A minibinder against a DUF1798 domain-containing protein from Alkalihalobacillus

The surface covered by the binder was formed by two target helices and their neighboring loops. It offered exposed aromatic rings and aliphatic side chains, bordered by charged groups. The binder, 89 residues long, lay against it mainly through its second and third helices. None of these binders was made or assayed, and all structures and binding effects are computed predictions.

Target sequence: MTEEQLQQLRDVNKALRDKNEFAHDFFVHKARQEGYEPDFFGKVKPFTDEVTELTALWERLVESFVREYKPNQLYANQITQTVDNFETVAIKSFYGNTSLKRQLETFKSIKYVLSQVDEALNNLTN

Starting binder sequence: SSELLEILERFEEKLANRGNTIVEMFKIMELLEKLLERISGSSSEDREDIRELKRLLHEAIATDDEEEQEEIEEKMERVLERIKRRNKQ

This is the structural model for those sequences.
Amino acid sequence: MTEEQLQQLRDVNKALRDKNEFAHDFFVHKARQEGYEPDFFGKVKPFTDEVTELTALWERLVESFVREYKPNQLYANQITQTVDNFETVAIKSFYGNTSLKRQLETFKSIKYVLSQVDEALNNLTN
Amino acid sequence: SSELLEILERFEEKLANRGNTIVEMFKIMELLEKLLERISGSSSEDREDIRELKRLLHEAIATDDEEEQEEIEEKMERVLERIKRRNKQ
């Protein structure tokens, strides 16, 4: 990977951390409020489309990173599962009758993998 | 109404292809939301039924239980039949 590609991975990884935090906060504080109605074209679709683009880029970059550097505690199955988790979380976070327990577990699983990517990238510079 | 029946047939086709990933349900929701925006000459009963389809799809998106999803799909099929019958001549 080039330095430019490593920087792209840092940037998309942070962007996805921010999306996961937004989805978590929105689900807990807005979507679950009684009487809340999902705003499909105003919020759900724009957010979901953006996450889809970011996860596609992230997947390509992190797969290359894992293949070349073989970092500890970061495996191919975690990458695939995180992409699947983002697809779920980006949509379901706008629908308040989604299981709270499962959503919180999904946010946490995503956060863990993204932190491992950050940590592995930081180890390259140290 | 021809446009309505065409969109309902596309909805039915996607619903019947039960590889129901969250992404596929999202695409179906997009079709329903577009339909709600474009209903102008339709009966108040058609508009209410399309809102019912939207509500049912929201429930299907929210649940993780396959039995609940199947039950919701059966309800959606009944609503679709009602709309189609009302709009056939």
């Amino acid at each position: 990977m080039t330095e430019e590609q490593l920087q792209q991975l840092r940037d998309v990884n942070k962007a996805l951390r921010d999306k996961n935090e937004f989805a978590h906060d929105f689900f807990v504080h807005k979507a679950r409020q009684e009487g809340y109605e999902p705003d499909f074209f105003g919020k759900v679709k724009p957010f979901t489309d953006e996450v889809t683009e970011l996860t596609a880029l992230w997947e390509r970059l992190v797969e290359s990173f894992v293949r070349e550097y073989k970092p500890n505690q970061l495996y191919a199955n975690q990458i695939t599962q995180t992409v699947d988790n983002f697809e779920t979380v980006a949509i379901k976070s706008f629908y308040g009758n989604t299981s709270l327990k499962r959503q919180l577990e999904t946010f946490k699983s995503i956060k863990y993998v993204l932190s491992q990517v950050d940590e592995a990238l930081n180890n390259l510079t140290n | 109404s021809s446009e309505l029946l065409e969109i309902l047939e596309r909805f039915e086709e996607k619903l019947a292809n039960r590889g129901n990933t969250i992404v596929e349900m999202f695409k179906i929701m997009e079709l329903l939301e577009k339909l709600l925006e474009r209903i102008s000459g339709s009966s108040s009963e058609d508009r209410e039924d399309i809102r019912e389809l939207k509500r049912l799809l929201h429930e299907a998106i929210a649940t993780d239980d396959e039995e609940e999803q199947e039950e919701i799909e059966e309800k959606m099929e009944r609503v679709l039949e009602r709309i189609k019958r009302r709009n056939k001549q």

In the starting model, the binder's second helix ran from the target's Glu87, Ile91 and Lys92 across to Phe40, Phe41 and Lys45. Its third helix met the target's Pro38, Tyr95 and Asn97, and the loop after it reached Arg102. Each variant was built on the best design so far, called the template, and compared with it. All replacements were in the binder.

With K34P/A62F, predicted binding was reduced. The binder's Lys34 had rested on the target's Phe41, and Ala62 on the target's Asn97, but the variant could not be placed reliably. Proline within a helix removes a backbone hydrogen bond, and phenylalanine needs far more room than alanine, so either could have been responsible.

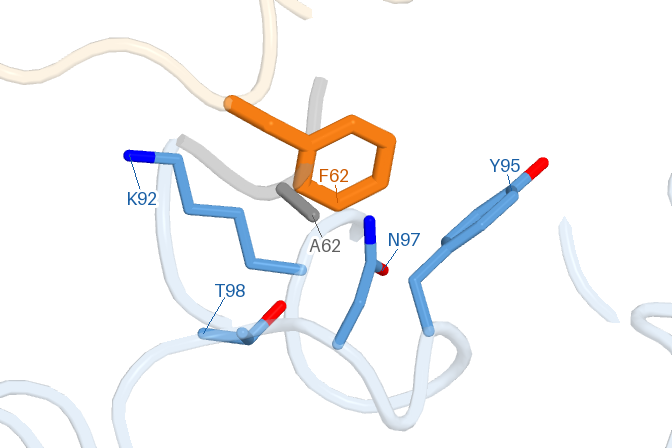
The A62F replacement near the target's Lys92, Tyr95 and Asn97, with the old side chain gray, the new one orange and target residues blue. Here and below, any dashes link polar atoms that lie close in one sampled model; the text counts only contacts that most of the models share.

F26Q/E30Q was expected to hurt binding. The binder's Phe26 had packed against the target's Phe40, Val44, Lys45, Thr48 and Ile91, while Glu30 formed a salt bridge with that lysine. No dependable pose emerged. The pair put a polar amide on a largely nonpolar patch and removed a complementary charge, both plausible costs.

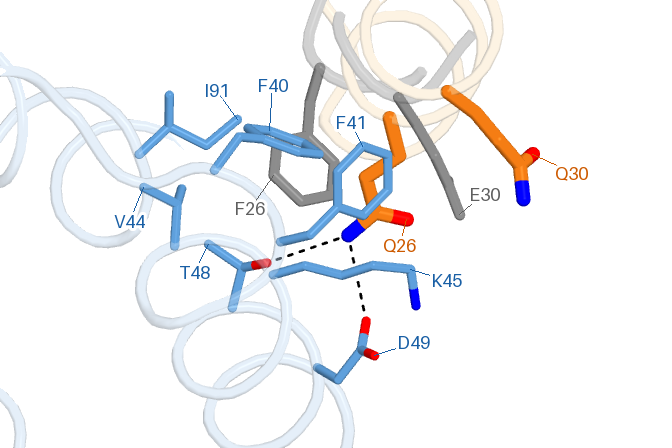
F26Q/E30Q beside the target's Phe40, Lys45, Thr48 and Ile91.

F26L alone improved predicted binding and became the template. Leucine kept the packing on the target's Phe40, Thr48 and Ile91 but no longer reached Val44 or Lys45. The binder's Met29 gained contact with the target's Tyr95, while Glu30 lost its salt bridge and the binder's Glu37 drew back from the target's Phe41. A smaller hydrophobic side chain may have let the helix settle more comfortably.

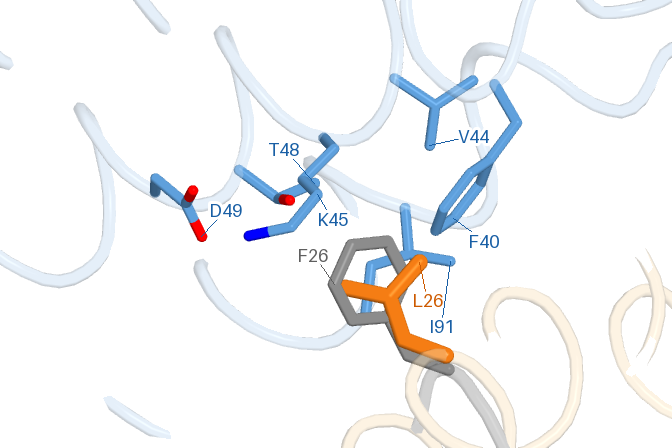
F26L among the target's Phe40, Val44, Thr48 and Ile91.

Computed binding went down sharply with V23E. The binder's Val23 had packed against the target's Glu87, and the variant's position was uncertain. A carboxylate there would face another negative charge, so repulsion is a likely explanation.

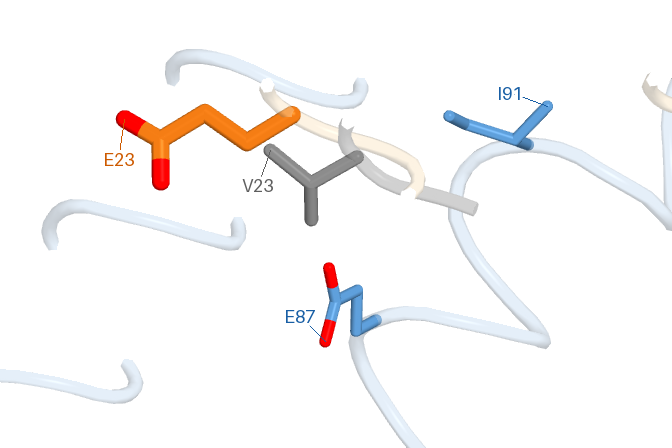
V23E next to the target's Glu87 and Ile91.

For E30D/E33Y, the predicted effect was strongly negative. Both binder glutamates had lain against the target's Phe40 and Phe41, and no convincing arrangement replaced theirs. Aspartate offers less aliphatic surface and favors helices less, while tyrosine adds bulk, but their effects could not be separated.

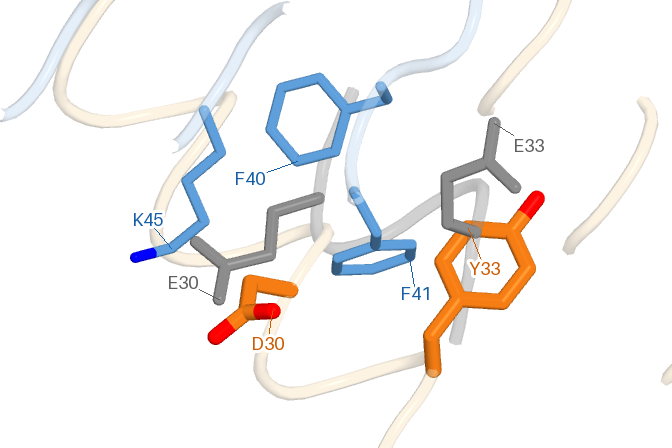
E30D/E33Y with the target's Phe40, Phe41 and Lys45.

A62P greatly reduced predicted binding. The binder's Ala62 had touched the target's Asn97 and made a backbone hydrogen bond to its Lys92. The variant had no well-defined pose, perhaps because proline distorted the end of the third helix, where the main chain itself took part in binding.

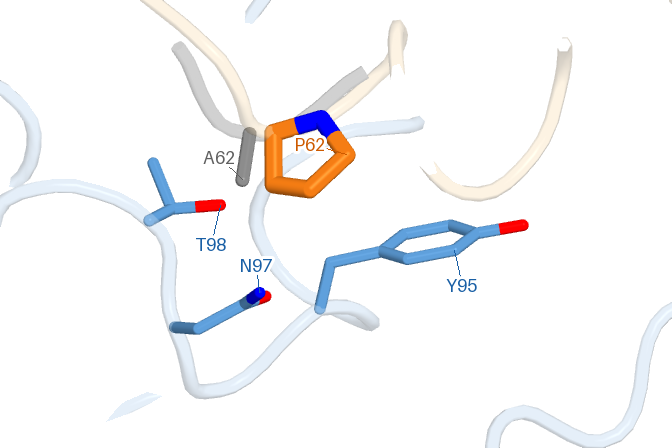
A62P near the target's Tyr95, Asn97 and Thr98.

L26I/M29K was expected to hurt considerably. The binder's Leu26 and Met29 had shared the target's Phe40, with the methionine also reaching Tyr95. Where the variant would sit was unclear. Isoleucine branches closer to the backbone than leucine, and lysine brings a charge among aromatic rings; either may have spoiled the fit.

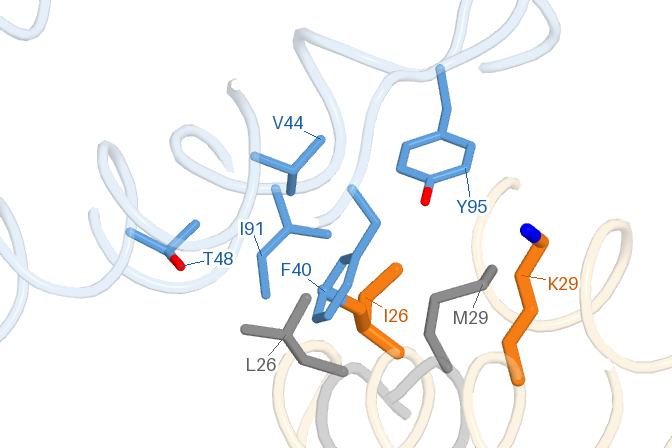
L26I/M29K facing the target's Phe40, Ile91 and Tyr95.

L26Y/E30Q also sent computed binding far down, leaving no trustworthy model of the complex. Tyrosine put a ring, now with a hydroxyl, back where the binder's leucine had fitted against the target's Phe40, Thr48 and Ile91. Crowding is plausible, though the accompanying loss of charge at binder position 30 may have contributed.

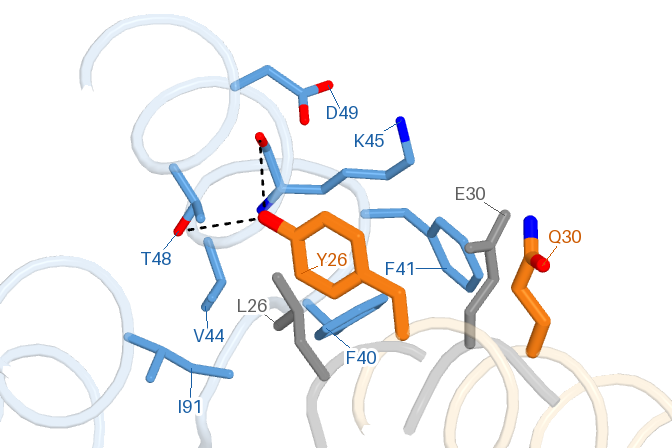
L26Y/E30Q against the target's Phe40, Phe41, Lys45 and Thr48.

The predicted effect of E59D/I61V was large and negative. The binder's Glu59 had only grazed the target's Asn97, whereas Ile61 packed on the target's Tyr95 and hydrogen bonded through its backbone to Lys92. The variant could not be positioned with confidence. Shortening both side chains may have weakened the packing or the helix supporting it.

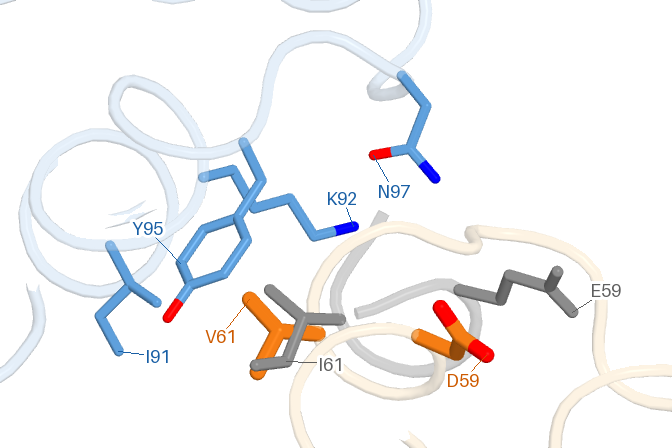
E59D/I61V near the target's Lys92, Tyr95 and Asn97.

Predicted binding was reduced by M29V/E33Y. The binder's Val29 still touched the target's Phe40 but fell short of Tyr95, and Tyr33 met the target's Phe40 and Phe41 just as glutamate had. The added ring thus found no new partner, although these contacts do not establish which replacement was costly.

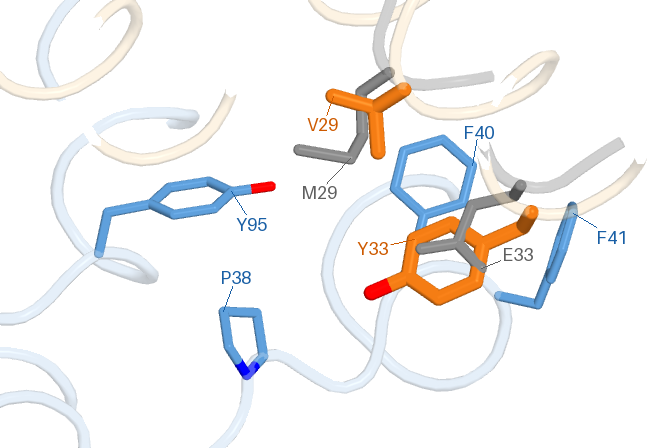
M29V/E33Y with the target's Phe40, Phe41 and Tyr95.

With E33R/E37K, computed binding went down. The binder's Arg33 kept the target's Phe41 but lost Phe40, and Lys37 made no lasting contact. Farther away, binder residues 22, 23 and 26 lost contact with the target's Lys92, Glu87 and Thr48, respectively. The two charge reversals seem to have shifted the helix, at a cost that a new hydrogen bond from the binder's His58 to the target's Tyr95 did not cover.

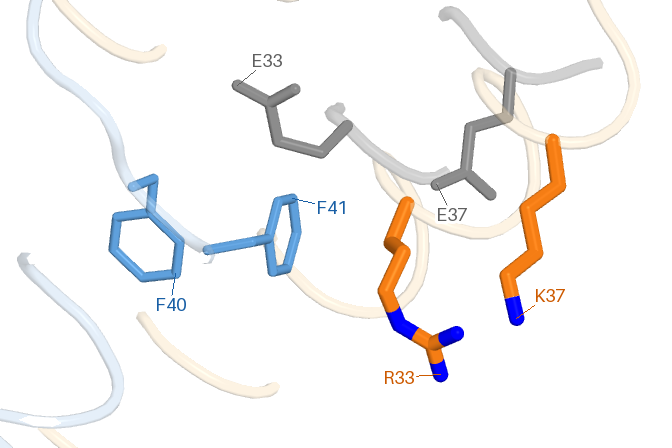
E33R/E37K beside the target's Phe40 and Phe41.

A62K/D64L was expected to hurt badly. The binder's Asp64 had formed salt bridges with the target's Lys92 and Arg102, next to where Ala62 touched Asn97. No reliable pose was found. Removing an acid and adding a base beside this positive patch would both be expected to work against association.

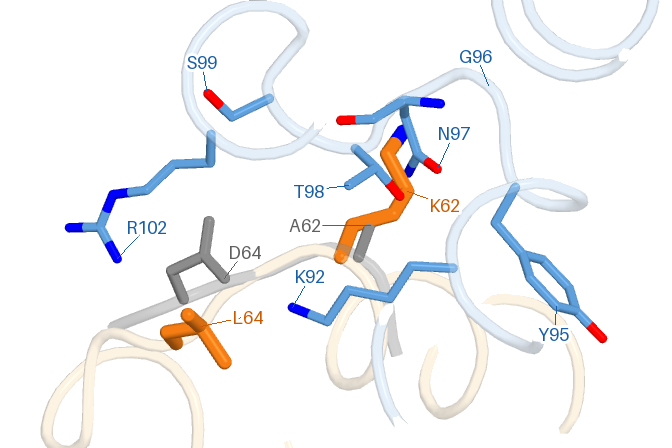
A62K/D64L laid onto the earlier design's pose, near the target's Lys92, Asn97 and Arg102.

M29Y on its own greatly reduced predicted binding. The binder's methionine had fitted against the target's Phe40 and Tyr95, whereas the tyrosine variant had no clear placement. A rigid ring was probably too bulky for a space that a flexible chain could adapt to.

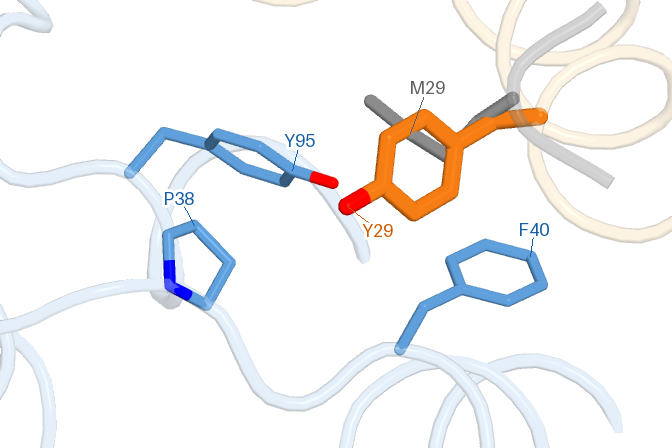
M29Y among the target's Pro38, Phe40 and Tyr95.

For L26I/E37D, the predicted effect was strongly negative, and the pose was unresolved. The binder's Glu37 had scarcely touched the target's Phe41, while Leu26 sat centrally on Phe40, Thr48 and Ile91. This second setback involving isoleucine casts suspicion on its shape, though it was never tried alone.

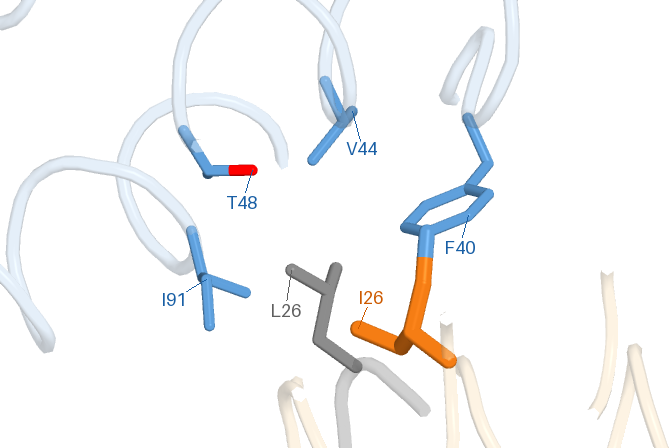
L26I facing the target's Phe40, Val44, Thr48 and Ile91.

I22P/M29A improved predicted binding and was carried forward. The binder's Ile22 had touched the target's Glu87, Thr88, Ile91 and Lys92; proline kept only Thr88. Ala29 retained the target's Phe40 without reaching Tyr95, and the binder's Glu30 returned to the target's Lys45. Proline is often tolerated near the start of a helix, and the smaller side chains may have allowed closer seating, but neither can be credited separately.

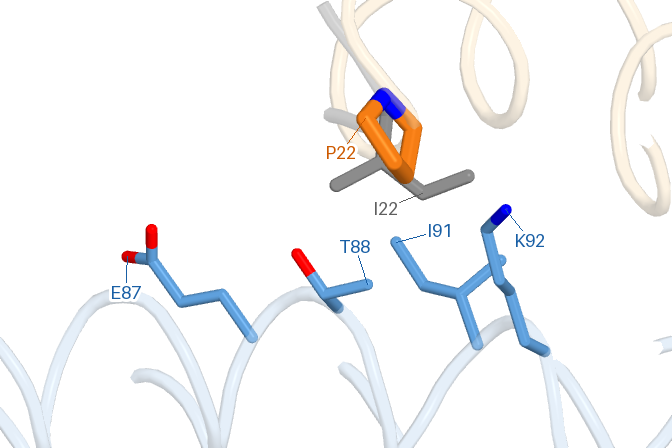
I22P beside the target's Glu87, Thr88, Ile91 and Lys92.

Computed binding went down steeply with E59F/D64Q, which gave no credible pose. Phenylalanine replaced a binder residue at the fringe of the target's Asn97, and glutamine removed the charge pairing with the target's Lys92 and Arg102. Loss of those salt bridges is the likelier cause, although the ring may also have interfered.

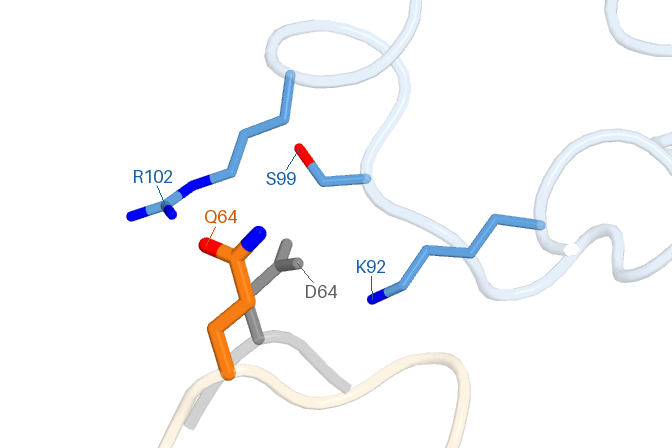
D64Q laid onto the earlier design's pose, with the target's Lys92, Ser99 and Arg102.

E33A/E37Q was expected to help, and it became the new template. The binder's Ala33 preserved glutamate's contacts with the target's Phe40 and Phe41, and Gln37 now packed on Phe41 instead of merely brushing it. Clearing negative charge from beside these rings probably made them easier to cover.

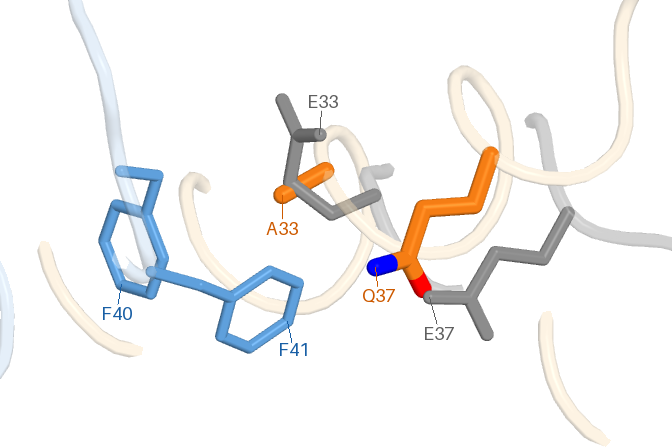
E33A/E37Q next to the target's Phe40 and Phe41.

P22A/E30Y reduced predicted binding by a wide margin. The binder's Pro22 had rested on the target's Thr88, and Glu30 lay across the target's Phe40 and Phe41 while again forming a salt bridge with Lys45. The variant's placement was doubtful. Tyrosine could not supply that charge, though losing the proline may also have mattered.

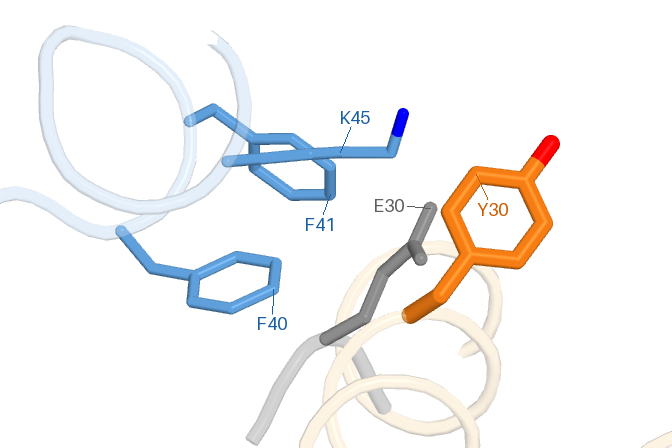
E30Y with the target's Phe40, Phe41 and Lys45.

The predicted effect of the reversion A33E was negative. Glutamate touched the target's Phe40 and Phe41 as alanine had, but the binder's Gln37 lost its packing on Phe41. This isolated a benefit of alanine in this template, and suggested that a small neutral residue let the nearby glutamine approach the ring.

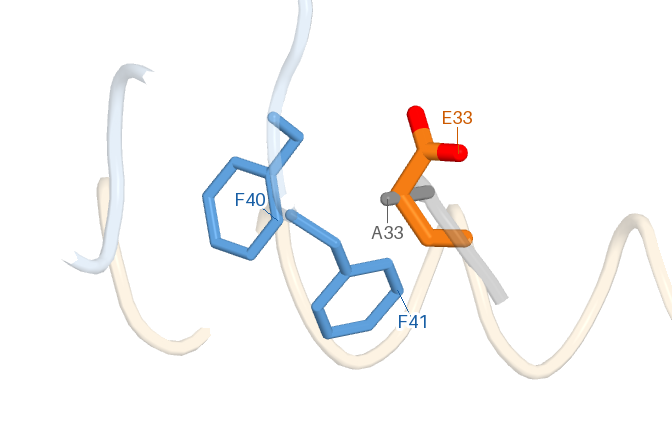
A33E against the target's Phe40 and Phe41.

The best design overall carried I22P/F26L/M29A/E33A/E37Q. Its predicted binding was greatly improved over the start, and its interface was modelled with confidence.

Final binder sequence: SSELLEILERFEEKLANRGNTPVEMLKIAELLAKLLQRISGSSSEDREDIRELKRLLHEAIATDDEEEQEEIEEKMERVLERIKRRNKQ

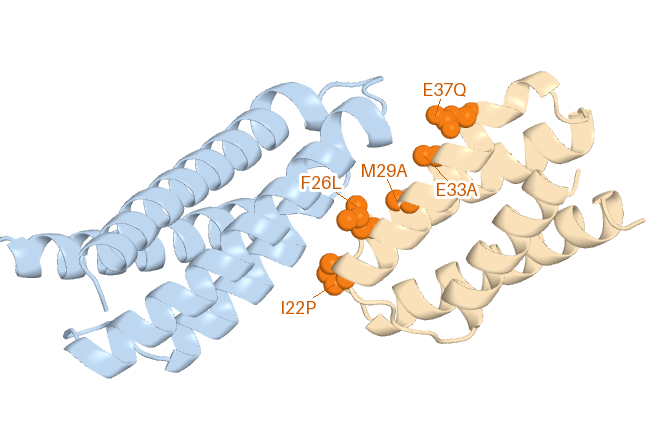
The final complex, with the target pale blue, the binder pale orange and side chains that differ from the start shown as orange spheres.

Taken together, the predictions favored compact side chains over the target's hydrophobic patch. Binder position 26 did best with leucine against the target's Phe40, Thr48 and Ile91. Alanines at 29 and 33 and glutamine at 37 suited the target's Phe40 and Phe41, and proline at 22 rested on Thr88, although the gains at 22, 29 and 37 were seen only in combination. The binder's Val23 met the target's Glu87, and its His58 and Ile61 covered the target's Tyr95.

Around that patch, the models favored keeping matched charges: the binder's Glu30 with the target's Lys45, and the binder's Asp64 with the target's Lys92 and Arg102. The final model also paired the binder's Lys54 with the target's Glu37, and held the target's Lys92 through backbone hydrogen bonds from binder residues 61 and 63. The predictions argued against glutamate at binder positions 23 and 33, tyrosine at 29 and proline at 62. Less directly, they disfavored isoleucine or polar residues at 26, larger side chains at 62 and replacement of the acids at 30 and 64.